The surface we are looking at belongs to a cold-shock protein from Rhodobacterales. It is a stretch of beta strands and neighbouring loops, where aromatic side chains lie among many acidic ones, and the binder covering it is an antibody Fv. None of these antibodies has been made or tested, so every structure and every effect on binding is a prediction.

Here is the target: MRAGQEVKPHPAILHGEIVELEPELGYGFLRADDGQEVYFQKDGLVTGAWADLAVGARLRFREQDGEKGPFAVDVAPAAA

And here is the starting antibody: VH: DVQLVESGGGLVQPGGSRKLSCAASGFTFSTYDMHWVRQAPEKGLEWVAYIRFNGNLKYYADTVKGRFTISRDNPKNTLFLQMTSLRSEDTAMYYCARALQGRSGSGKALDVWGAGTTVTVSS VL: DIQLTQSPASLAVSLGQRVTISCRASESVFAFPRNALQWYQQKPGQPPKLLIYAASNLHSGVPARFSGSGSGTDFSLNIHPVEEDDIAMYFCQQGAYKRSTFGGGTKLEIK

Here is the predicted structure of the unmutated complex.
């Protein structure tokens, strides 16, 4: 039931910080404020430029369940 | 001293229910993902269930899905496995295990195990 | 679910020899950036004990005579030199997918 369907009223907007980034391969990991580490891809970025991302940058995102576990979608830079 | 202690095993009839507990001590339980793994007599290991450290994500082996429920009570440092509709093939030693912290694959390595509690399903 | 096939199922070796145990996955167990493949030792009457995580990382307190290698679908546990304390069952485990799985195990005996 965690496939990002309407089982829950709204997927929570989460916040976190990039802790690992592979700019040329197009993916990274973030640490959410609750301490979980979440995979994200370039394709999940919906605003901002991929080239501007760096380790330490703040992001907002939603979590989606996948075959290899959860990953971030609707990824965007957080307002400073 | 990091320690996990399972309890709640015993004899149960087919179709019955049982709730296992796992008491954690010596570490900050609420920051660790947890698992249940079982081992039938003279058999290999079978992964059973997973729960994220904050309880908001759970996964189950297909062999137990719909019959078993993993849960945790972080204030009490306790992990649970509620088992229902028990079958003879559920007879096993049940271990609780702590996942090593880390990203993706390495975060599912099980670095601390309890001694286990036995569930025997027979008529 | 990912099948992990261990070989051999059992073996007996002399003290001091090298042992290699294979674990082959039905699909890649690479969960970027790591191969999510672990090795465990289980002695009779005891719970499993973590030896190797993420294919090649030696867990704290495990003797250096244990090592792991491999990537993708093919992995090995190496024990050299084999000591009497190594009589045990050995299991591989993948954590690359939401449902984890174990290999069928390998029994190591000393001649």
């Amino acid at each position: 039931m965690r496939a990002g369907q309407e089982v829950k009223p709204h997927p929570a907007i989460l916040h976190g910080e990039i802790v690992e980034l592979e700019p040329e391969l197009g993916y990274g990991f973030l640490r959410a404020d609750d301490g979980q580490e979440v995979y994200f891809q370039k394709d999940g970025l919906v605003t901002g430029a991929w080239a501007d991302l760096a380790v330490g940058a703040r992001l907002r995102f939603r979590e989606q369940d996948g075959e290899k576990g959860p990953f971030a979608v609707d990824v965007a830079p957080a307002a400073a | 001293d990091v320690q996990l202690v399972e309890s709640g095993g015993g004899l149960v009839q087919p179709g019955g229910s049982r709730k296992l507990s796992c008491a954690a001590s010596g570490f900050t339980f609420s920051t660790y993902d947890m698992h249940w793994v079982r081992q039938a007599p003279e058999k290999g290991l079978e992964w059973v269930a997973y729960i994220r450290f904050n309880g908001n994500l759970k996964y189950y082996a297909d062999t137990v899905k719909g019959r078993f429920t993993i849960s945790r009570d972080n204030p009490k440092n306790t992990l649970f496995l509620q088992m229902t509709s028990l079958r003879s093939e559920d007879t096993a030693m049940y271990y609780c295990a702590r996942a090593l912290q880390g990203r993706s694959g390495s975060g599912k390595a099980l670095d601390v195990w309890g001694a286990g509690t036995t569930v025997t399903v027979s008529s | 679910d990912i099948q992990l096939t261990q070989s051999p199922a059992s073996l007996a070796v002399s003290l001091g020899q090298r042992v290699t145990i294979s674990c082959r996955a039905s699909e890649s167990v690479f969960a970027f950036p790591r191969n999510a493949l672990q090795w465990y030792q289980q002695k009779p009457g005891q719970p499993p004990k973590l030896l190797i995580y993420a294919a090649s990382n030696l867990h704290s307190g495990v003797p250096a005579r244990f090592s792991g290698s491999g990537s993708g679908t093919d992995f090995s546990l190496n024990i050299h030199p084999v000591e009497e304390d190594d009589i045990a069952m050995y299991f591989c485990q993948q954590g690359a997918y939401k449902r984890s799985t174990f290999g069928g195990g390998t029994k190591l005996e000393i001649k």

I mark heavy-chain residues with H: and light-chain residues with L:, numbering sequentially along each chain. Residues without a prefix are the target's. Each design is compared with the parent sequence, meaning the best one so far.

## Design 1: H:L57H

We begin in CDR-H2 with H:L57H, which is predicted to be highly detrimental to binding. The leucine rests against P70, a natural pairing of nonpolar groups. With the more polar histidine, the complex cannot be placed reliably, so I cannot say which contacts replace that one. We keep the leucine.

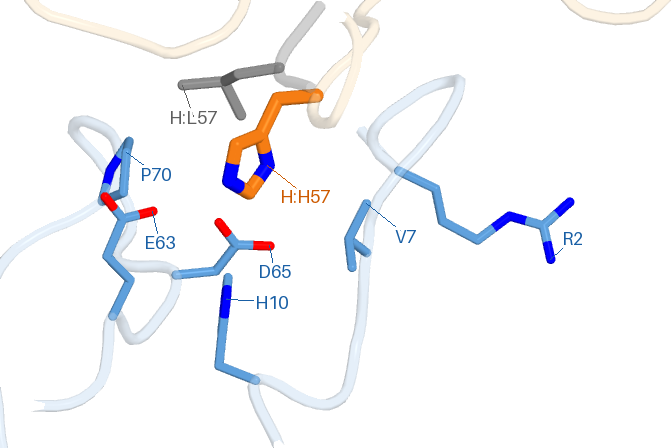
H:L57H near H10, E63, D65 and P70, with the old side chain in gray, the new one in orange and target residues in blue. Dashes in these pictures mark polar contacts in a single prediction; the discussion ignores those that don't recur across predictions.

## Design 2: L:K98R

L:K98R, in CDR-L3, is expected to make the antibody neither tighter nor looser. Lysine forms a salt bridge with D65 and a backbone-to-backbone hydrogen bond with E67. Arginine preserves these and adds a hydrogen bond to the G66 backbone, but L:E27 now sits near the like-charged E67. Those effects may cancel, or either positive side chain may simply suffice. Lysine stays.

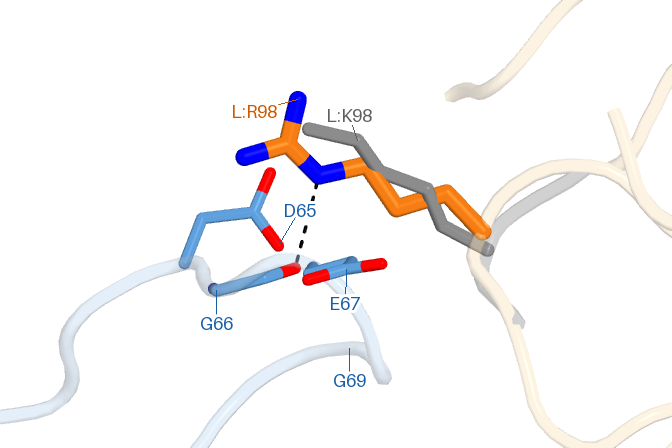
L:K98R beside D65, G66, E67 and G69.

## Design 3: H:N56W and H:K108R

For H:N56W in CDR-H2 together with H:K108R in CDR-H3, predicted affinity is improved. The asparagine has no lasting contact, whereas tryptophan lies against H10, E63, Q64 and D65 and hydrogen-bonds to E63. At H:108, an unengaged lysine becomes an arginine that only grazes K68 and G69.

The antibody also shifts. H:T31 meets D34, H:R52 meets P70 and H:L57 meets D65, while H:R52 loses its hydrogen bond to Q36 and H:R103 gives up F29 and its salt bridge with E20. Tryptophan's broad ring and hydrogen-bond donor offer a tempting explanation, but this design cannot separate the changes. Both enter the parent sequence.

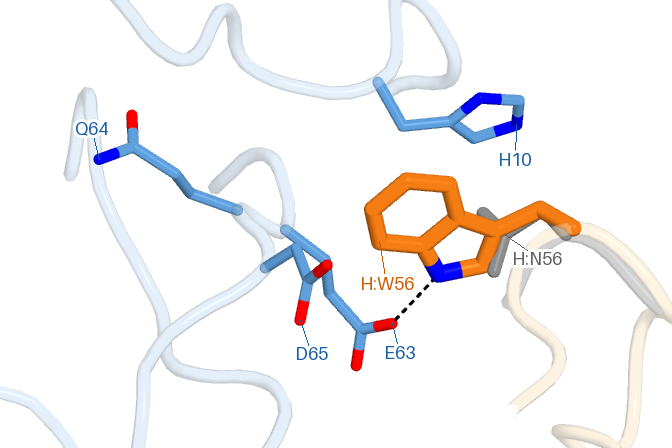
H:N56W with H10, E63, Q64 and D65, the old binder overlaid on the new pose.

## Design 4: L:A96N

When L:A96N is modelled in CDR-L3, the stability of the complex is essentially unaffected. Alanine only brushes K68, and asparagine finds no steady partner. Elsewhere, L:K98 gains a hydrogen bond to the G66 backbone, while those from H:S104 to E20, L:F30 to K68 and L:K98 to E67 disappear, apparently at little net cost. We retain alanine.

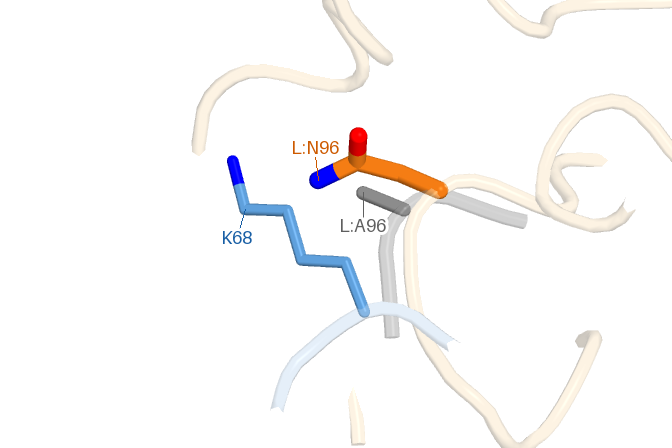
L:A96N next to K68.

## Design 5: H:Y59D and H:S104D

Pairing H:Y59D in CDR-H2 with H:S104D in CDR-H3 gives a computed loss in affinity. The tyrosine hydrogen-bonds to D65 and lies against it and G69. The serine hydrogen-bonds to E20 and, through its backbone, to E37. Neither aspartate holds a contact, and gains nearby, including a restored salt bridge from H:R103 to E20, do not compensate. Each change puts negative charge where the old partner is acidic, so repulsion is a plausible cause. Neither is kept.

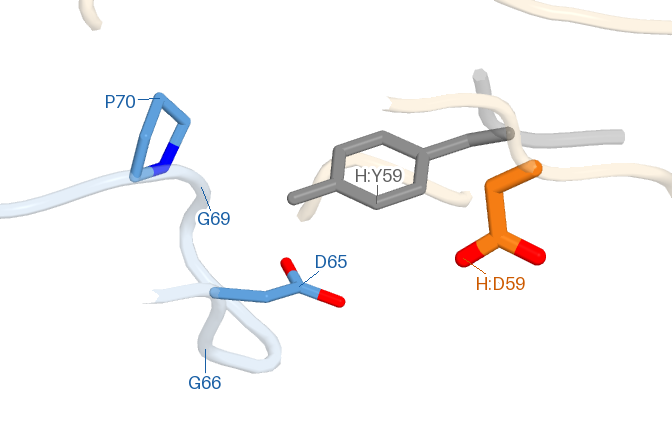
H:Y59D with D65, G66, G69 and P70.

## Design 6: H:Q101S and H:R108D

H:Q101S and H:R108D, both in CDR-H3, are together predicted to be strongly detrimental to binding. Glutamine touches G35 and hydrogen-bonds to its backbone, and the shorter serine does neither. Aspartate loses arginine's faint contact with K68 and G69. The pose moves too, costing H:W56 its hydrogen bond to E63 and its contact with D65. Lost reach, a charge reversal facing an acidic target, or both could be responsible. The parent sequence stands.

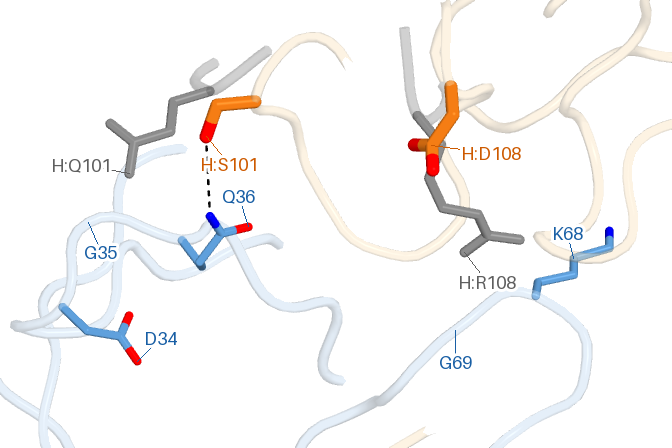
H:Q101S and H:R108D with D34, G35, Q36, K68 and G69.

## Design 7: H:Y59M and H:R108I

H:Y59M with H:R108I is expected to make a much looser binder. No dependable pose emerges, so we can reason only from what is removed. Methionine lacks the ring and hydroxyl that tyrosine presents to D65, and isoleucine lacks arginine's positive charge. Neither newcomer is acidic, which hints that the original side chains offer something beyond avoiding repulsion, though we cannot tell which matters. We keep both originals.

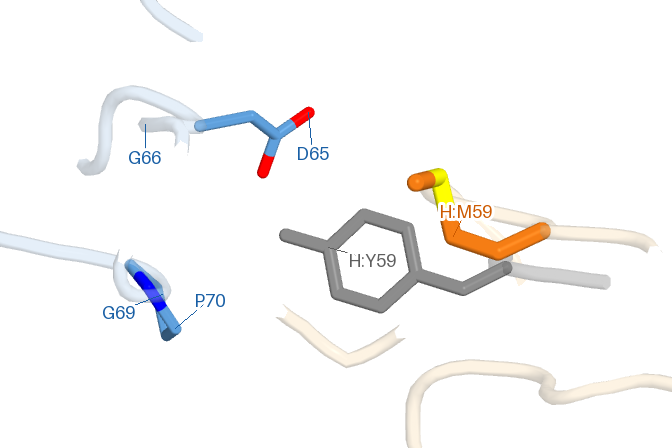
H:Y59M near D65, G66, G69 and P70.

## Design 8: H:W56F and H:S104D

For H:W56F with H:S104D, predicted affinity is compromised. Phenylalanine, smaller and without a hydrogen-bond donor, holds none of tryptophan's contacts with H10 and E63 through D65. Its neighbours loosen as well, with H:R52 leaving P70 and H:L57 leaving D65. An aromatic ring alone may be insufficient here, but the aspartate again forfeits serine's bonds to E20 and E37, so the blame cannot be assigned. Both changes are dropped.

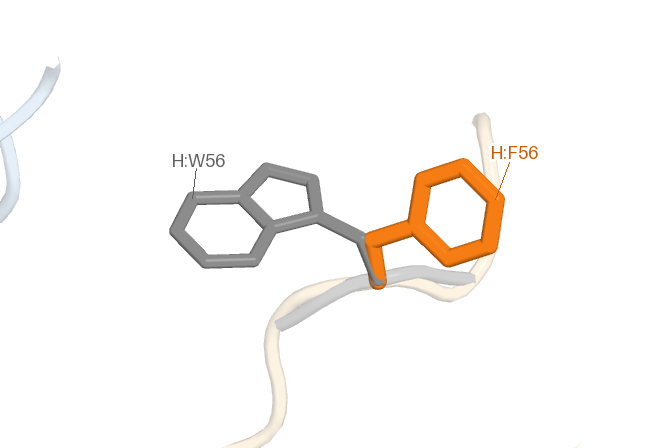
H:W56F with the old binder overlaid on the new pose and no target residue near enough to draw.

## Design 9: L:F32A

When L:F32A is modelled in CDR-L1, the complex is about as stable as before. Phenylalanine leans on Y27 and Y39, while alanine reaches only Y27. You might expect a penalty for removing a ring from an aromatic patch, but in this pose it seems to contribute little. With nothing gained, phenylalanine stays.

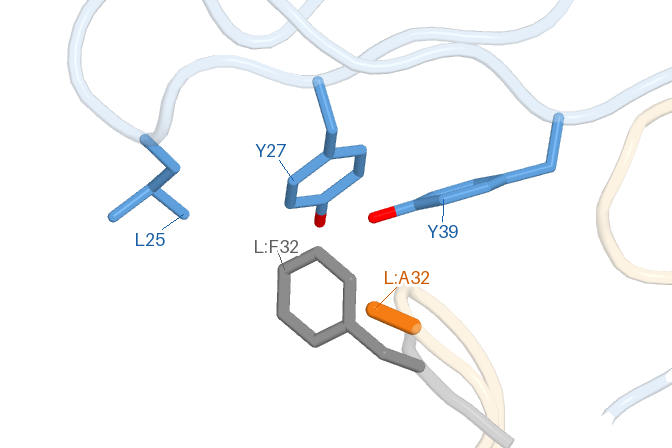
L:F32A with L25, Y27 and Y39.

## Design 10: H:L57Y

H:L57Y brings a large computed loss in affinity. Tyrosine keeps leucine's contacts with D65 and P70, extends to E63 and Q64, and hydrogen-bonds to the E63 backbone. But consider its neighbour. H:W56 loses Q64, D65 and its hydrogen bond to E63, and meets A12 and L14 instead. The larger ring appears to compete with tryptophan for the same surface, so a residue can gain contacts while the interface suffers. Leucine remains.

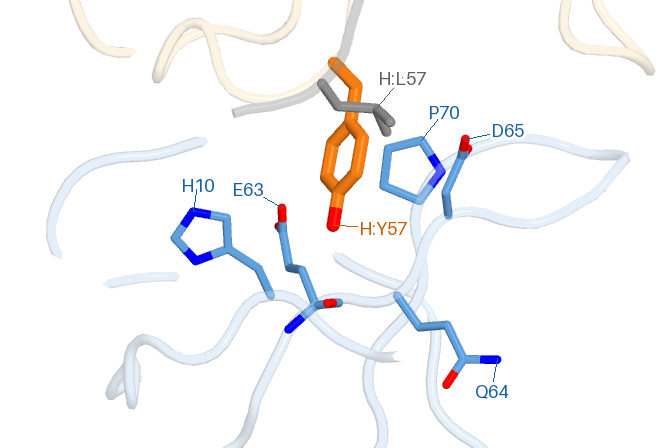
H:L57Y among H10, E63, Q64, D65 and P70.

## Design 11: H:G107R and L:P33A

H:G107R in CDR-H3 with L:P33A in CDR-L1 is predicted to be beneficial for binding. The direct contacts do not explain why. Neither glycine nor arginine steadily engages the target here, and alanine keeps proline's contact with Y27 but loses F29.

Around them, L:A31 now meets K68, L:F32 leaves Y27 and gains K68 and G69, and H:S104 releases E20 and E37. Removing proline may let CDR-L1 settle differently, and extra positive charge may suit this acidic surface. Both changes join the parent sequence.

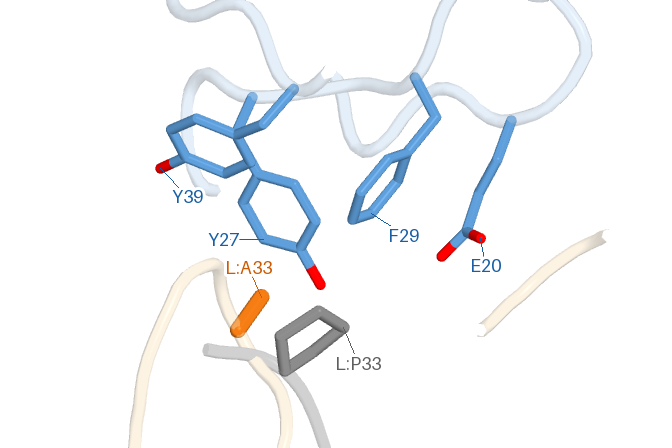
L:P33A with E20, Y27, F29 and Y39.

## Design 12: H:W56G and H:R103P

H:W56G, combined with H:R103P in CDR-H3, is expected to make a looser binder. Glycine gives up everything tryptophan does at H10 and E63 through D65. Proline, which has no backbone NH, touches E37 but lacks arginine's backbone hydrogen bond to it. The pose shifts, with H:R52 and H:F53 gaining Q36 while losing P70 and G35, respectively. The result fits an important role for tryptophan, although proline could contribute. Neither change is carried forward.

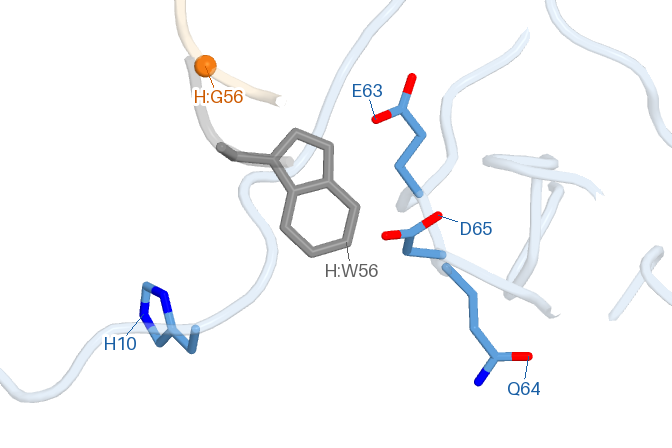
H:W56G with H10, E63, Q64 and D65.

## Design 13: L:Y97F

For L:Y97F in CDR-L3, predicted affinity is essentially unaltered. Either ring sits against E67 and K68, which suggests that the hydroxyl is dispensable. We stay with tyrosine.

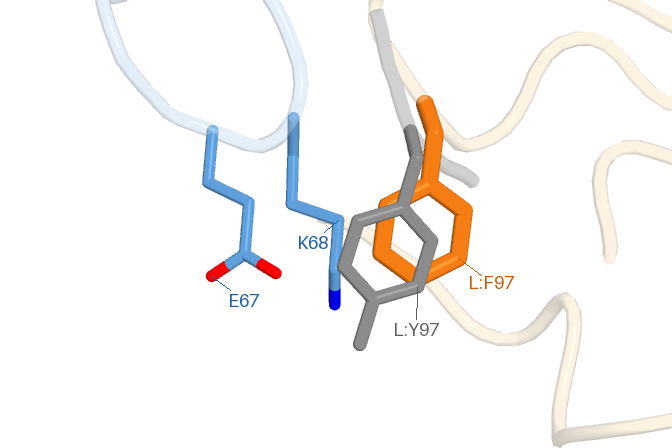
L:Y97F beside E67 and K68.

## Design 14: H:L57D and L:F32L

When H:L57D and L:F32L are modelled together, the complex is destabilized. Aspartate gains a hydrogen bond to H10, but it loses leucine's contact with P70 and places its charge beside D65. H:W56 again loses its bond to E63. In the light chain, phenylalanine by now spans Y39 and K68 through F71, of which leucine retains only Y39 and K68. Repulsion and reduced packing could both contribute, since the earlier tolerance of alanine at L:32 involves a different set of contacts. The parent sequence is unchanged.

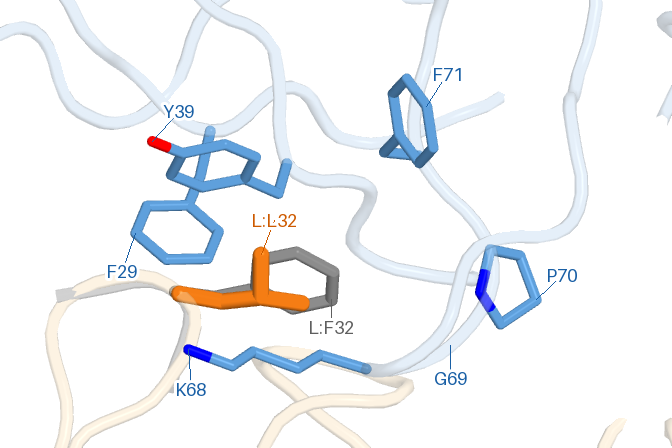
L:F32L with F29, Y39, K68, G69, P70 and F71.

## Design 15: H:F53H

H:F53H, in CDR-H2, gives a computed gain in affinity. Phenylalanine lies against D34 and G35. Histidine lies against D34 and Q36, and also hydrogen-bonds to D34. Meanwhile Q36 exchanges its contacts with H:D33 and H:Q101 for hydrogen bonds with H:R52 and the H:T31 backbone. A ring that can donate a hydrogen bond probably suits this polar patch better. We keep the histidine.

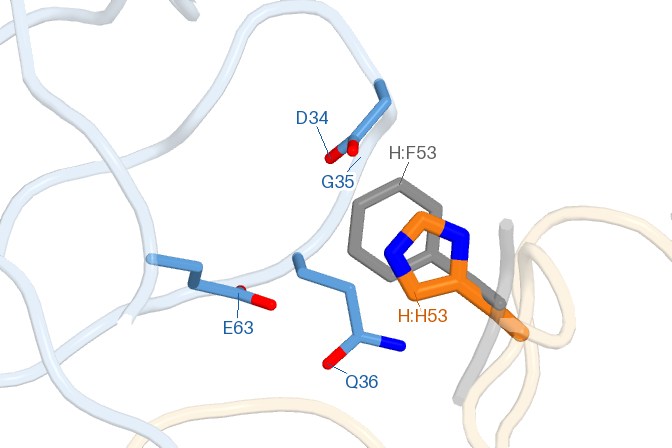
H:F53H with D34, G35, Q36 and E63.

## What this target asks for

The best design overall carries H:F53H, H:N56W, H:G107R, H:K108R and L:P33A. It has a confidently modelled interface and is predicted to bind far better than the starting antibody.

Here is its sequence: VH: DVQLVESGGGLVQPGGSRKLSCAASGFTFSTYDMHWVRQAPEKGLEWVAYIRHNGWLKYYADTVKGRFTISRDNPKNTLFLQMTSLRSEDTAMYYCARALQGRSGSRRALDVWGAGTTVTVSS VL: DIQLTQSPASLAVSLGQRVTISCRASESVFAFARNALQWYQQKPGQPPKLLIYAASNLHSGVPARFSGSGSGTDFSLNIHPVEEDDIAMYFCQQGAYKRSTFGGGTKLEIK

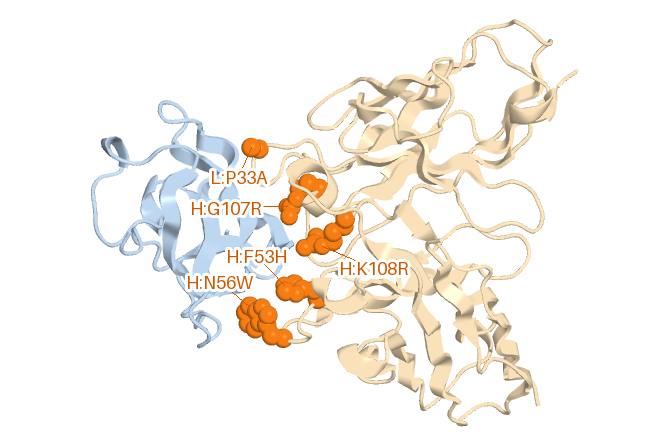
The whole final complex, with the target in pale blue, the binder in pale orange and side chains that differ from the start as orange spheres.

The predictions favor an interface built around CDR-H2. That means a hydrogen-bonding ring at H:53 for D34, tryptophan at H:56 across H10 and E63 through D65, a compact nonpolar leucine at H:57 against P70, and tyrosine at H:59 for D65. The evidence for H:56 and H:59 comes only from paired changes.

They also favor positive charge around that core. In the final model, H:R52 pairs with E63, L:R34 with E20 and L:K98 with D65, while H:R103 and H:R107 hydrogen-bond to the backbones of V19 and K68. The light chain covers the K68 loop with L:F32 and L:Y97, and appears more forgiving, accepting phenylalanine at L:97 and arginine at L:98.

Finally, the predictions favor avoiding new acidic side chains, since every design that adds an aspartate fares worse, though always alongside another change. They also argue against shrinking the tryptophan at H:56, or placing a polar or bulkier residue beside it at H:57.